User: The target is a GIY-YIG nuclease family protein from an unclassified Curtobacterium, possibly just one domain.

Target sequence: MPLSSDERKTYRVYALVDPTNGVPYYVGQTANTLANRRQDHVRKSGNTRKGTWVRGLLSNHLEPQIVLLEELTGHRRDAYEREAYWIRKLRDEGQPLLN

Starting nanobody, numbered sequentially: QVQLQESGGGLVQAGGSLRLSCAASGSVSSIYITTWYRQAPGKQREWVATMFDPDITAYASSVEGRFTLSRDNAKNTVYLQMNSLKPEDTAVYYCNLSQRGKKYWGQGTQVTVSS

Computed backbone of the complex, before any changes:
Amino acid sequence: MPLSSDERKTYRVYALVDPTNGVPYYVGQTANTLANRRQDHVRKSGNTRKGTWVRGLLSNHLEPQIVLLEELTGHRRDAYEREAYWIRKLRDEGQPLLN
Amino acid sequence: QVQLQESGGGLVQAGGSLRLSCAASGSVSSIYITTWYRQAPGKQREWVATMFDPDITAYASSVEGRFTLSRDNAKNTVYLQMNSLKPEDTAVYYCNLSQRGKKYWGQGTQVTVSS
Repeated sequence: MPLSSDERKTYRVYALVDPTNGVPYYVGQTANTLANRRQDHVRKSGNTRKGTWVRGLLSNHLEPQIVLLEELTGHRRDAYEREAYWIRKLRDEGQPLLN
Repeated sequence: QVQLQESGGGLVQAGGSLRLSCAASGSVSSIYITTWYRQAPGKQREWVATMFDPDITAYASSVEGRFTLSRDNAKNTVYLQMNSLKPEDTAVYYCNLSQRGKKYWGQGTQVTVSS
């Protein structure tokens, strides 16, 4: 399917935050609601460092908190650029992102 | 190379309000994250709230809707406005500043909420 101006969407760049210490461990982007995206992370663990962290929370009867970092309307590439910006910014501030 | 000074604690009756300040001095970056924790006697330190950016904050469920973070960039100071205080909020409150992979702590400020 060709990309065009008709494919502009609202994207949300977000962080997953550990509820025990308030530290962000993951940054992502999504065209879905934050509630749905958080649920995806809780229900679908992968073989990634983030997936292992989420499973650790779940084993302690906790879930990651999701925080909106930025909302934008544009193309998927714009969302990736802003995701990369937030990853860099939080790492420069010393946050232990698992990305 | 960064010094933090908390202030604003005190004794208040349940339902009252206090505003805590976390003032940073020294080699403070324009990019830093401030987190408030609290610790009551005999209990583990508890996360309260984090400011990732002046417009981006997160709160522990026990304080959401009652506590609000704000920041004065000119003074490198983060405020914690605490409303509708409960005896369960009684603790020493600590601020933490994280920048460039380093964490800095204040000495804490006592908040006591009487019934």

The structures, and the scores that decide each outcome, are computed rather than measured.

The first trial is D53P, in the binder's CDR2, where Asp53 has no steady target contact. What happens?

Model: It is predicted to diminish binding sharply, and no reliable pose emerges. Lost contacts cannot explain that; proline may constrain this loop unfavorably.

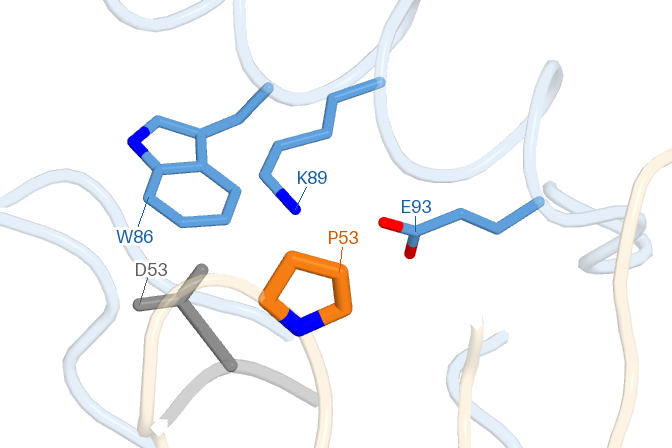
D53P overlaid on the earlier pose near target Trp86, Lys89 and Glu93, with the old side chain gray, the new orange and the target blue. Here and below, any dashes link polar atoms that lie close in one sampled model; the description keeps to bonds found in a majority of the models.

User: What about I56L? In CDR2, Ile56 packs against the target's Leu69 and Trp86.

Model: It is far inferior by the score, with no dependable placement. Leucine is similarly hydrophobic but branches farther from the backbone, so shape probably matters here.

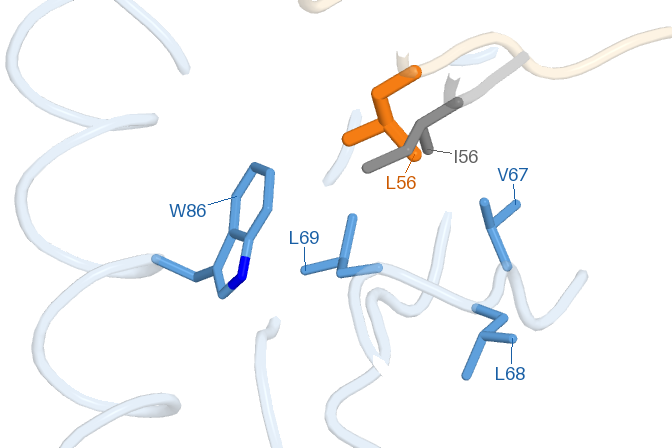
I56L beside target Val67, Leu68, Leu69 and Trp86.

User: Consider T35L/T50Q/I56Y. Thr35 in CDR1 grazes target Asn21, Thr50 in CDR2 hydrogen-bonds to the backbone of target Gly22, and Ile56 meets the same hydrophobic patch.

Model: Together they are predicted to diminish binding greatly, leaving the pose uncertain. Each side chain grows, so crowding is plausible, but no single swap can be blamed.

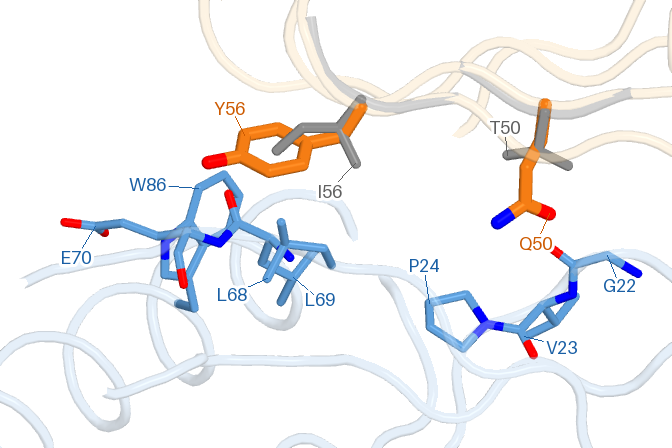
I56Y and T50Q overlaid on the earlier pose near target Gly22, Pro24, Leu69 and Trp86.

User: And A58G? Ala58 in CDR2 only brushes the target's Gln65 and Val67.

Model: By the score, it is far inferior. Gly58 still brushes Val67, and so small a contact change hardly explains the drop. Glycine may loosen the backbone.

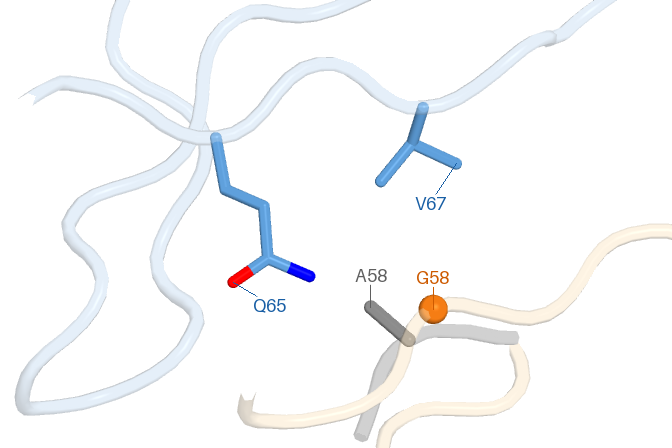
A58G near target Gln65 and Val67.

User: Next is I33S/D53P/S98M. Ile33 in CDR1 packs on target Glu93 and Gln95, Asp53 lacks a steady partner, and Ser98 in CDR3 hydrogen-bonds to Gln95 and the Glu93 backbone.

Model: This combination is predicted to boost binding and becomes the running best. Ser33 hydrogen-bonds to Gln95, Pro53 packs on Glu93 and bonds through its backbone to target Lys89, and Met98 skims target Gly94 and Gln95. Binder Tyr37 loses its bond to the target's Asn21 backbone.

Since D53P alone fares badly, its effect apparently depends on the accompanying swaps. A smaller, polar residue 33 might let the loops settle against the target helix, though that swap is not isolated.

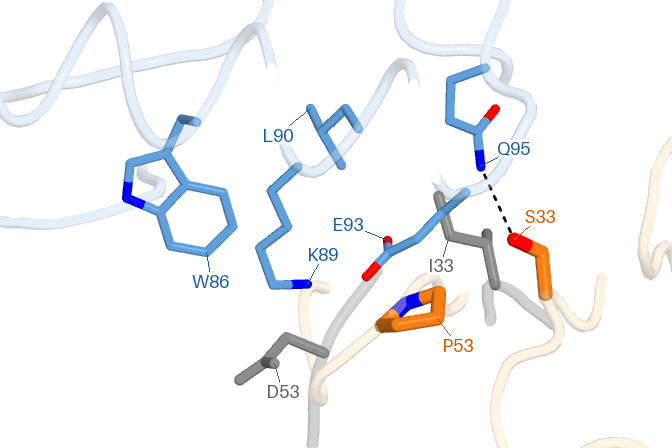
I33S and D53P near target Trp86, Lys89, Leu90, Glu93 and Gln95.

User: How does Q99G fare on that design? Gln99 in CDR3 makes no lasting target contact.

Model: The variant is inferior by the score. Gly99 makes none either. Binder Tyr32 gains packing on target Gly94 and Gln95, and binder Arg100 bonds to the target's Asp92 backbone, while binder Ile31 loses target Glu93. These shifts give no clear explanation; a floppier CDR3 is one possibility.

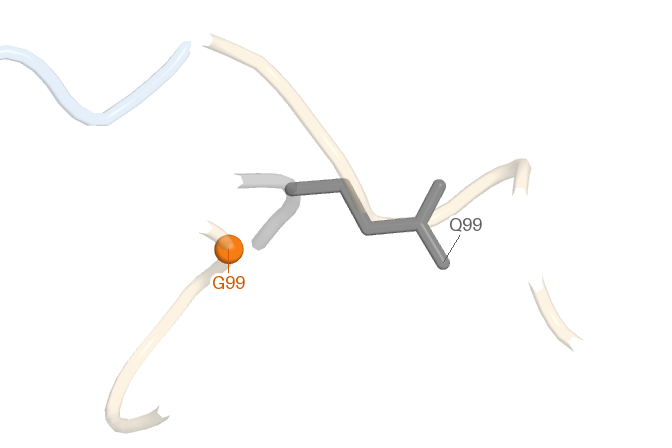
Q99G, with no target residue close enough to draw.

User: What of Y59D? Tyr59 in CDR2 hydrogen-bonds through its backbone to target Gln65.

Model: Predicted binding is about unchanged, so the swap is not kept. Asp59 makes the same bond, which presumably needs no particular side chain.

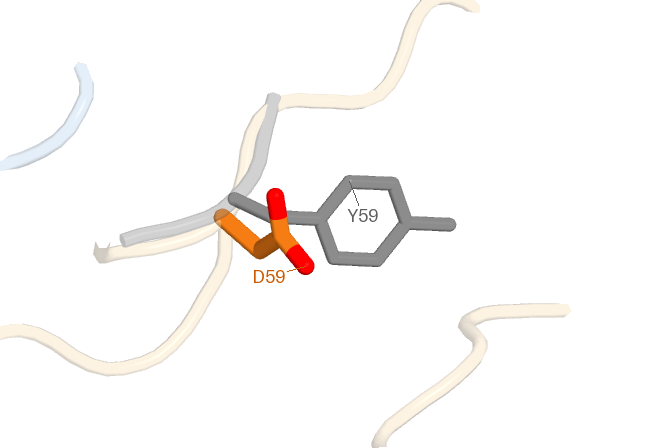
Y59D, with no target residue near enough to show.

User: And I31N, in CDR1? Ile31 packs against target Glu93.

Model: It is level with the running best by the score and is set aside. Asn31 only grazes target Lys89 and Glu93. Binder Met98 gains packing on target Gln95 while binder Ala58 loses target Val17, perhaps an even trade.

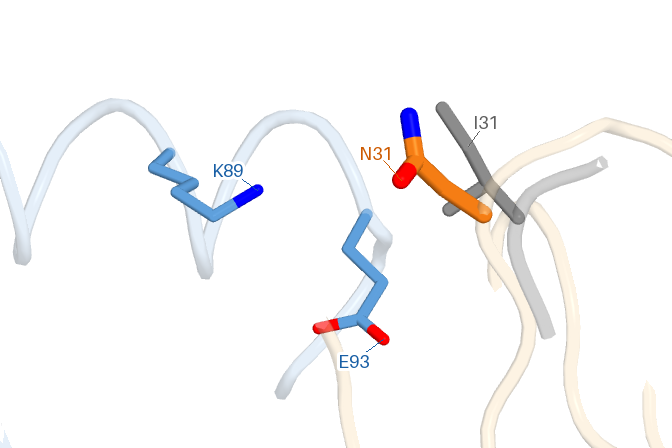
I31N near target Lys89 and Glu93.

User: Now P54G. Pro54 in CDR2 rests against target Trp86.

Model: The swap is superior by the score and is carried forward. Gly54 has no steady target contact, but CDR1 rearranges its contacts. Binder Ile31 shifts from target Glu93 to Lys89, and binder Ser33 trades target Gln95 for side-chain and backbone bonds with Glu93. Replacing the second of consecutive prolines may free the loops to fit the helix more closely.

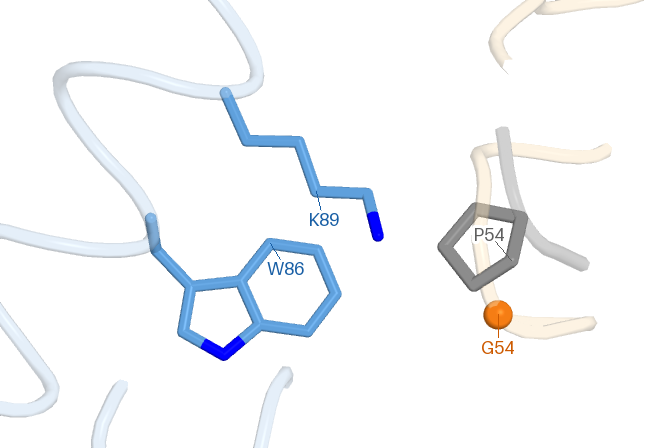
P54G near target Trp86 and Lys89.

User: What does F52S do? Phe52 in CDR2 packs on the target's Val17 and Pro24.

Model: It is predicted to diminish binding severely. The binder adopts a different pose, with Ser52 hydrogen-bonded to the backbone of target Leu68. The ring probably anchors the binder on a nonpolar surface that serine cannot cover.

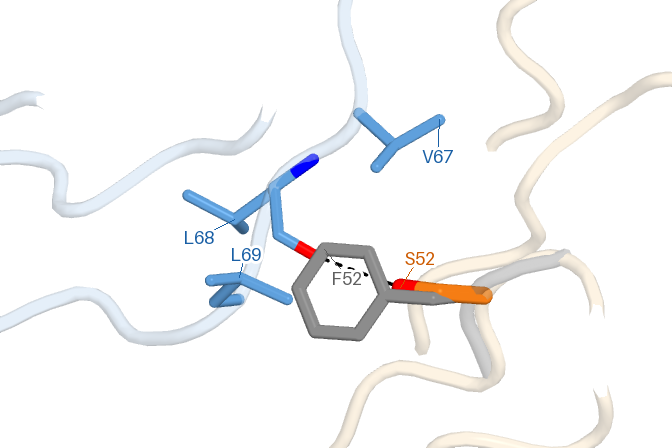
F52S near target Val67, Leu68 and Leu69, with the old binder overlaid on the new pose.

User: And S33R? Ser33 bonds to target Glu93 through both side chain and backbone.

Model: The result is far inferior by the score, without a trustworthy pose. Arginine might seem a natural partner for glutamate, but it is probably too long for this space.

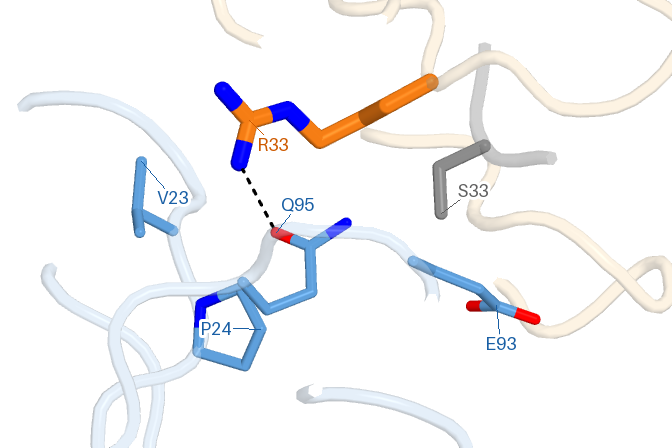
S33R near target Val23, Pro24, Glu93 and Gln95.

User: Take S33T/F52I/Y59R. Ser33 holds target Glu93, Phe52 covers target Val17 and Pro24, and the Tyr59 backbone bonds to target Gln65.

Model: The set is predicted to diminish binding. Thr33 keeps the Glu93 bonds and adds Gln95, and Arg59 preserves the backbone bond. Ile52 only brushes target Pro24, Leu69 and Leu90, and binder Ile31 loses target Lys89. The missing ring is a likely cause, though the swaps are not separated.

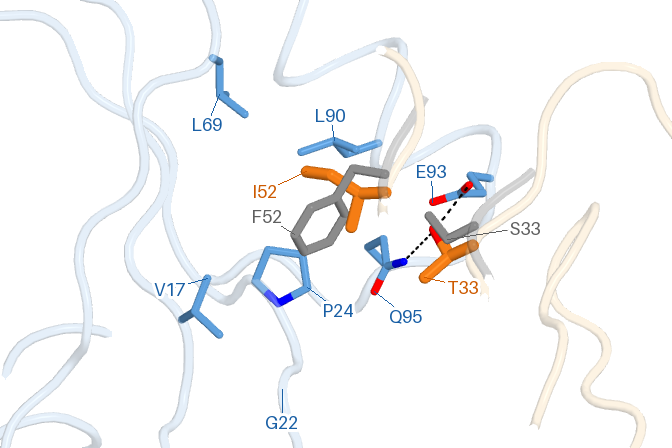
S33T and F52I near target Val17, Pro24, Leu69, Glu93 and Gln95.

User: What about I31N on the present running best, where Ile31 packs on target Lys89?

Model: Here it is predicted to boost binding, and it is kept. Asn31 packs on Lys89 and hydrogen-bonds to both its side chain and backbone, as an amide can by accepting and donating. The earlier, neutral I31N trial differs only in having Pro54, so Gly54 seems to bring this position within reach of the lysine.

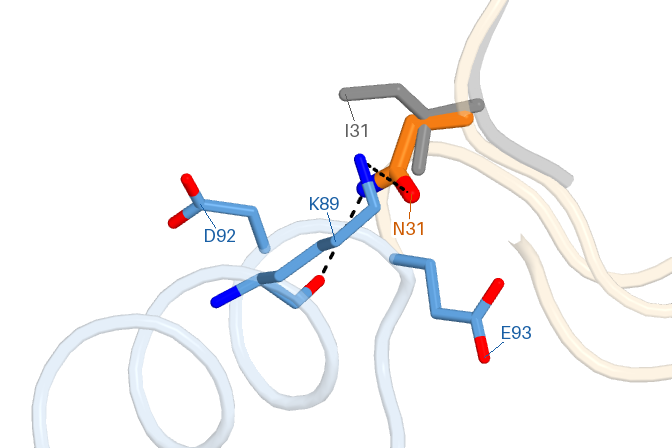
I31N near target Lys89, Asp92 and Glu93.

User: Next comes Y32H/I56V/K102V. Tyr32 in CDR1 and Lys102 in CDR3 lightly touch target Glu93, and Ile56 packs on target Leu69 and Trp86.

Model: The score shows little difference, so the running best stands. His32 still grazes Glu93, Val102 has no steady contact, and Val56 keeps Leu69 but not Trp86. Valine shares isoleucine's branching near the backbone, which may explain why it is tolerated, although the leucine and tyrosine trials use a different background.

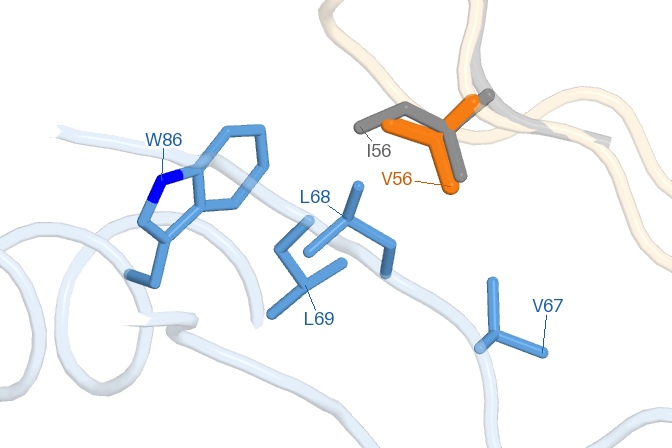
I56V beside target Val67, Leu68, Leu69 and Trp86.

User: And N31S? Asn31 packs against target Lys89 and bonds to its side chain and backbone.

Model: Predicted binding holds roughly steady, and Asn31 stays. Ser31 retains the bond to the lysine side chain. Binder Thr50 gains a bond to the target's Gly22 backbone, while binder Ser33 loses its backbone bond to target Glu93. A small polar partner for Lys89 may be enough.

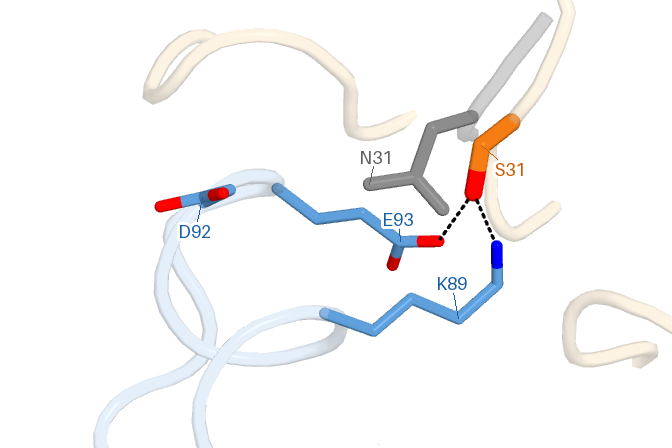
N31S near target Lys89, Asp92 and Glu93.

User: How about P53H? Pro53 packs on the target's Lys89 and Glu93.

Model: It is about equal by the score and is not adopted. His53 hydrogen-bonds to target Tyr85, packs on Trp86 and Lys89, and bonds through its backbone to Glu93. Meanwhile binder Ser33 exchanges Glu93 for target Gln95, and binder Asn31 loses its packing on Lys89, so gains and losses probably cancel.

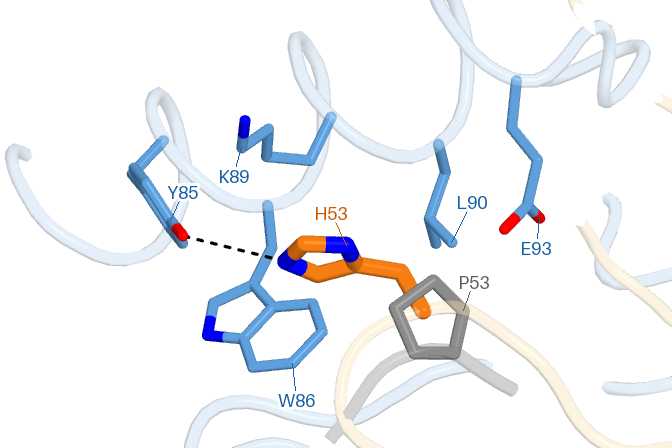
P53H near target Tyr85, Trp86, Lys89, Leu90 and Glu93.

User: Which design is best overall, and what does this target want?

Model: The best carries I31N/I33S/D53P/P54G/S98M. It is far superior to the start by the score, with a confidently predicted interface.

Final sequence: QVQLQESGGGLVQAGGSLRLSCAASGSVSSNYSTTWYRQAPGKQREWVATMFPGDITAYASSVEGRFTLSRDNAKNTVYLQMNSLKPEDTAVYYCNLMQRGKKYWGQGTQVTVSS

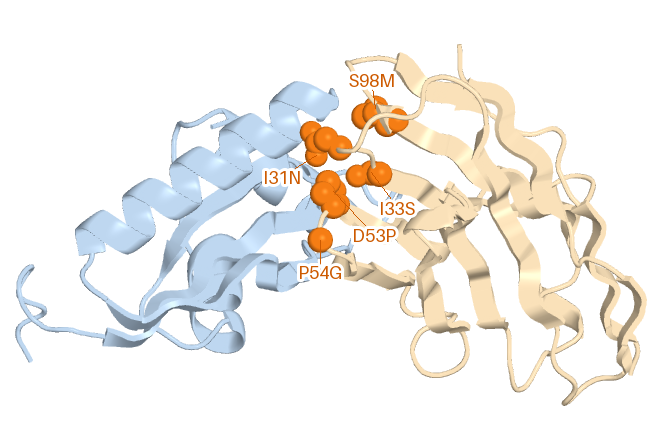
The whole final complex, with the target pale blue, the binder pale orange and side chains that differ from the start as orange spheres.

The predictions favor small polar side chains facing the target helix: asparagine or serine at binder position 31 for Lys89, and serine at 33 for Glu93. Proline or histidine at 53 lies against that helix, with a flexible glycine at 54. Binder Met98 packs on target Glu93 through Gln95, and the backbones of binder Arg100 and Gly101 bond to that of Glu93.

For the nonpolar surface, they favor an aromatic Phe52 over target Val17 and Pro24, and isoleucine, or perhaps valine, at 56 against target Leu69. Framework Tyr37 and Trp47, never swapped, hold the target loop around Asn21. Position 59 contributes its backbone and tolerates aspartate.

They disfavor arginine at 33, losing the ring at 52, glycine at 58 or 99, and, on the starting design, leucine at 56 or proline at 53 alone. Swaps at 31 and 53 are best judged together with the surrounding loops.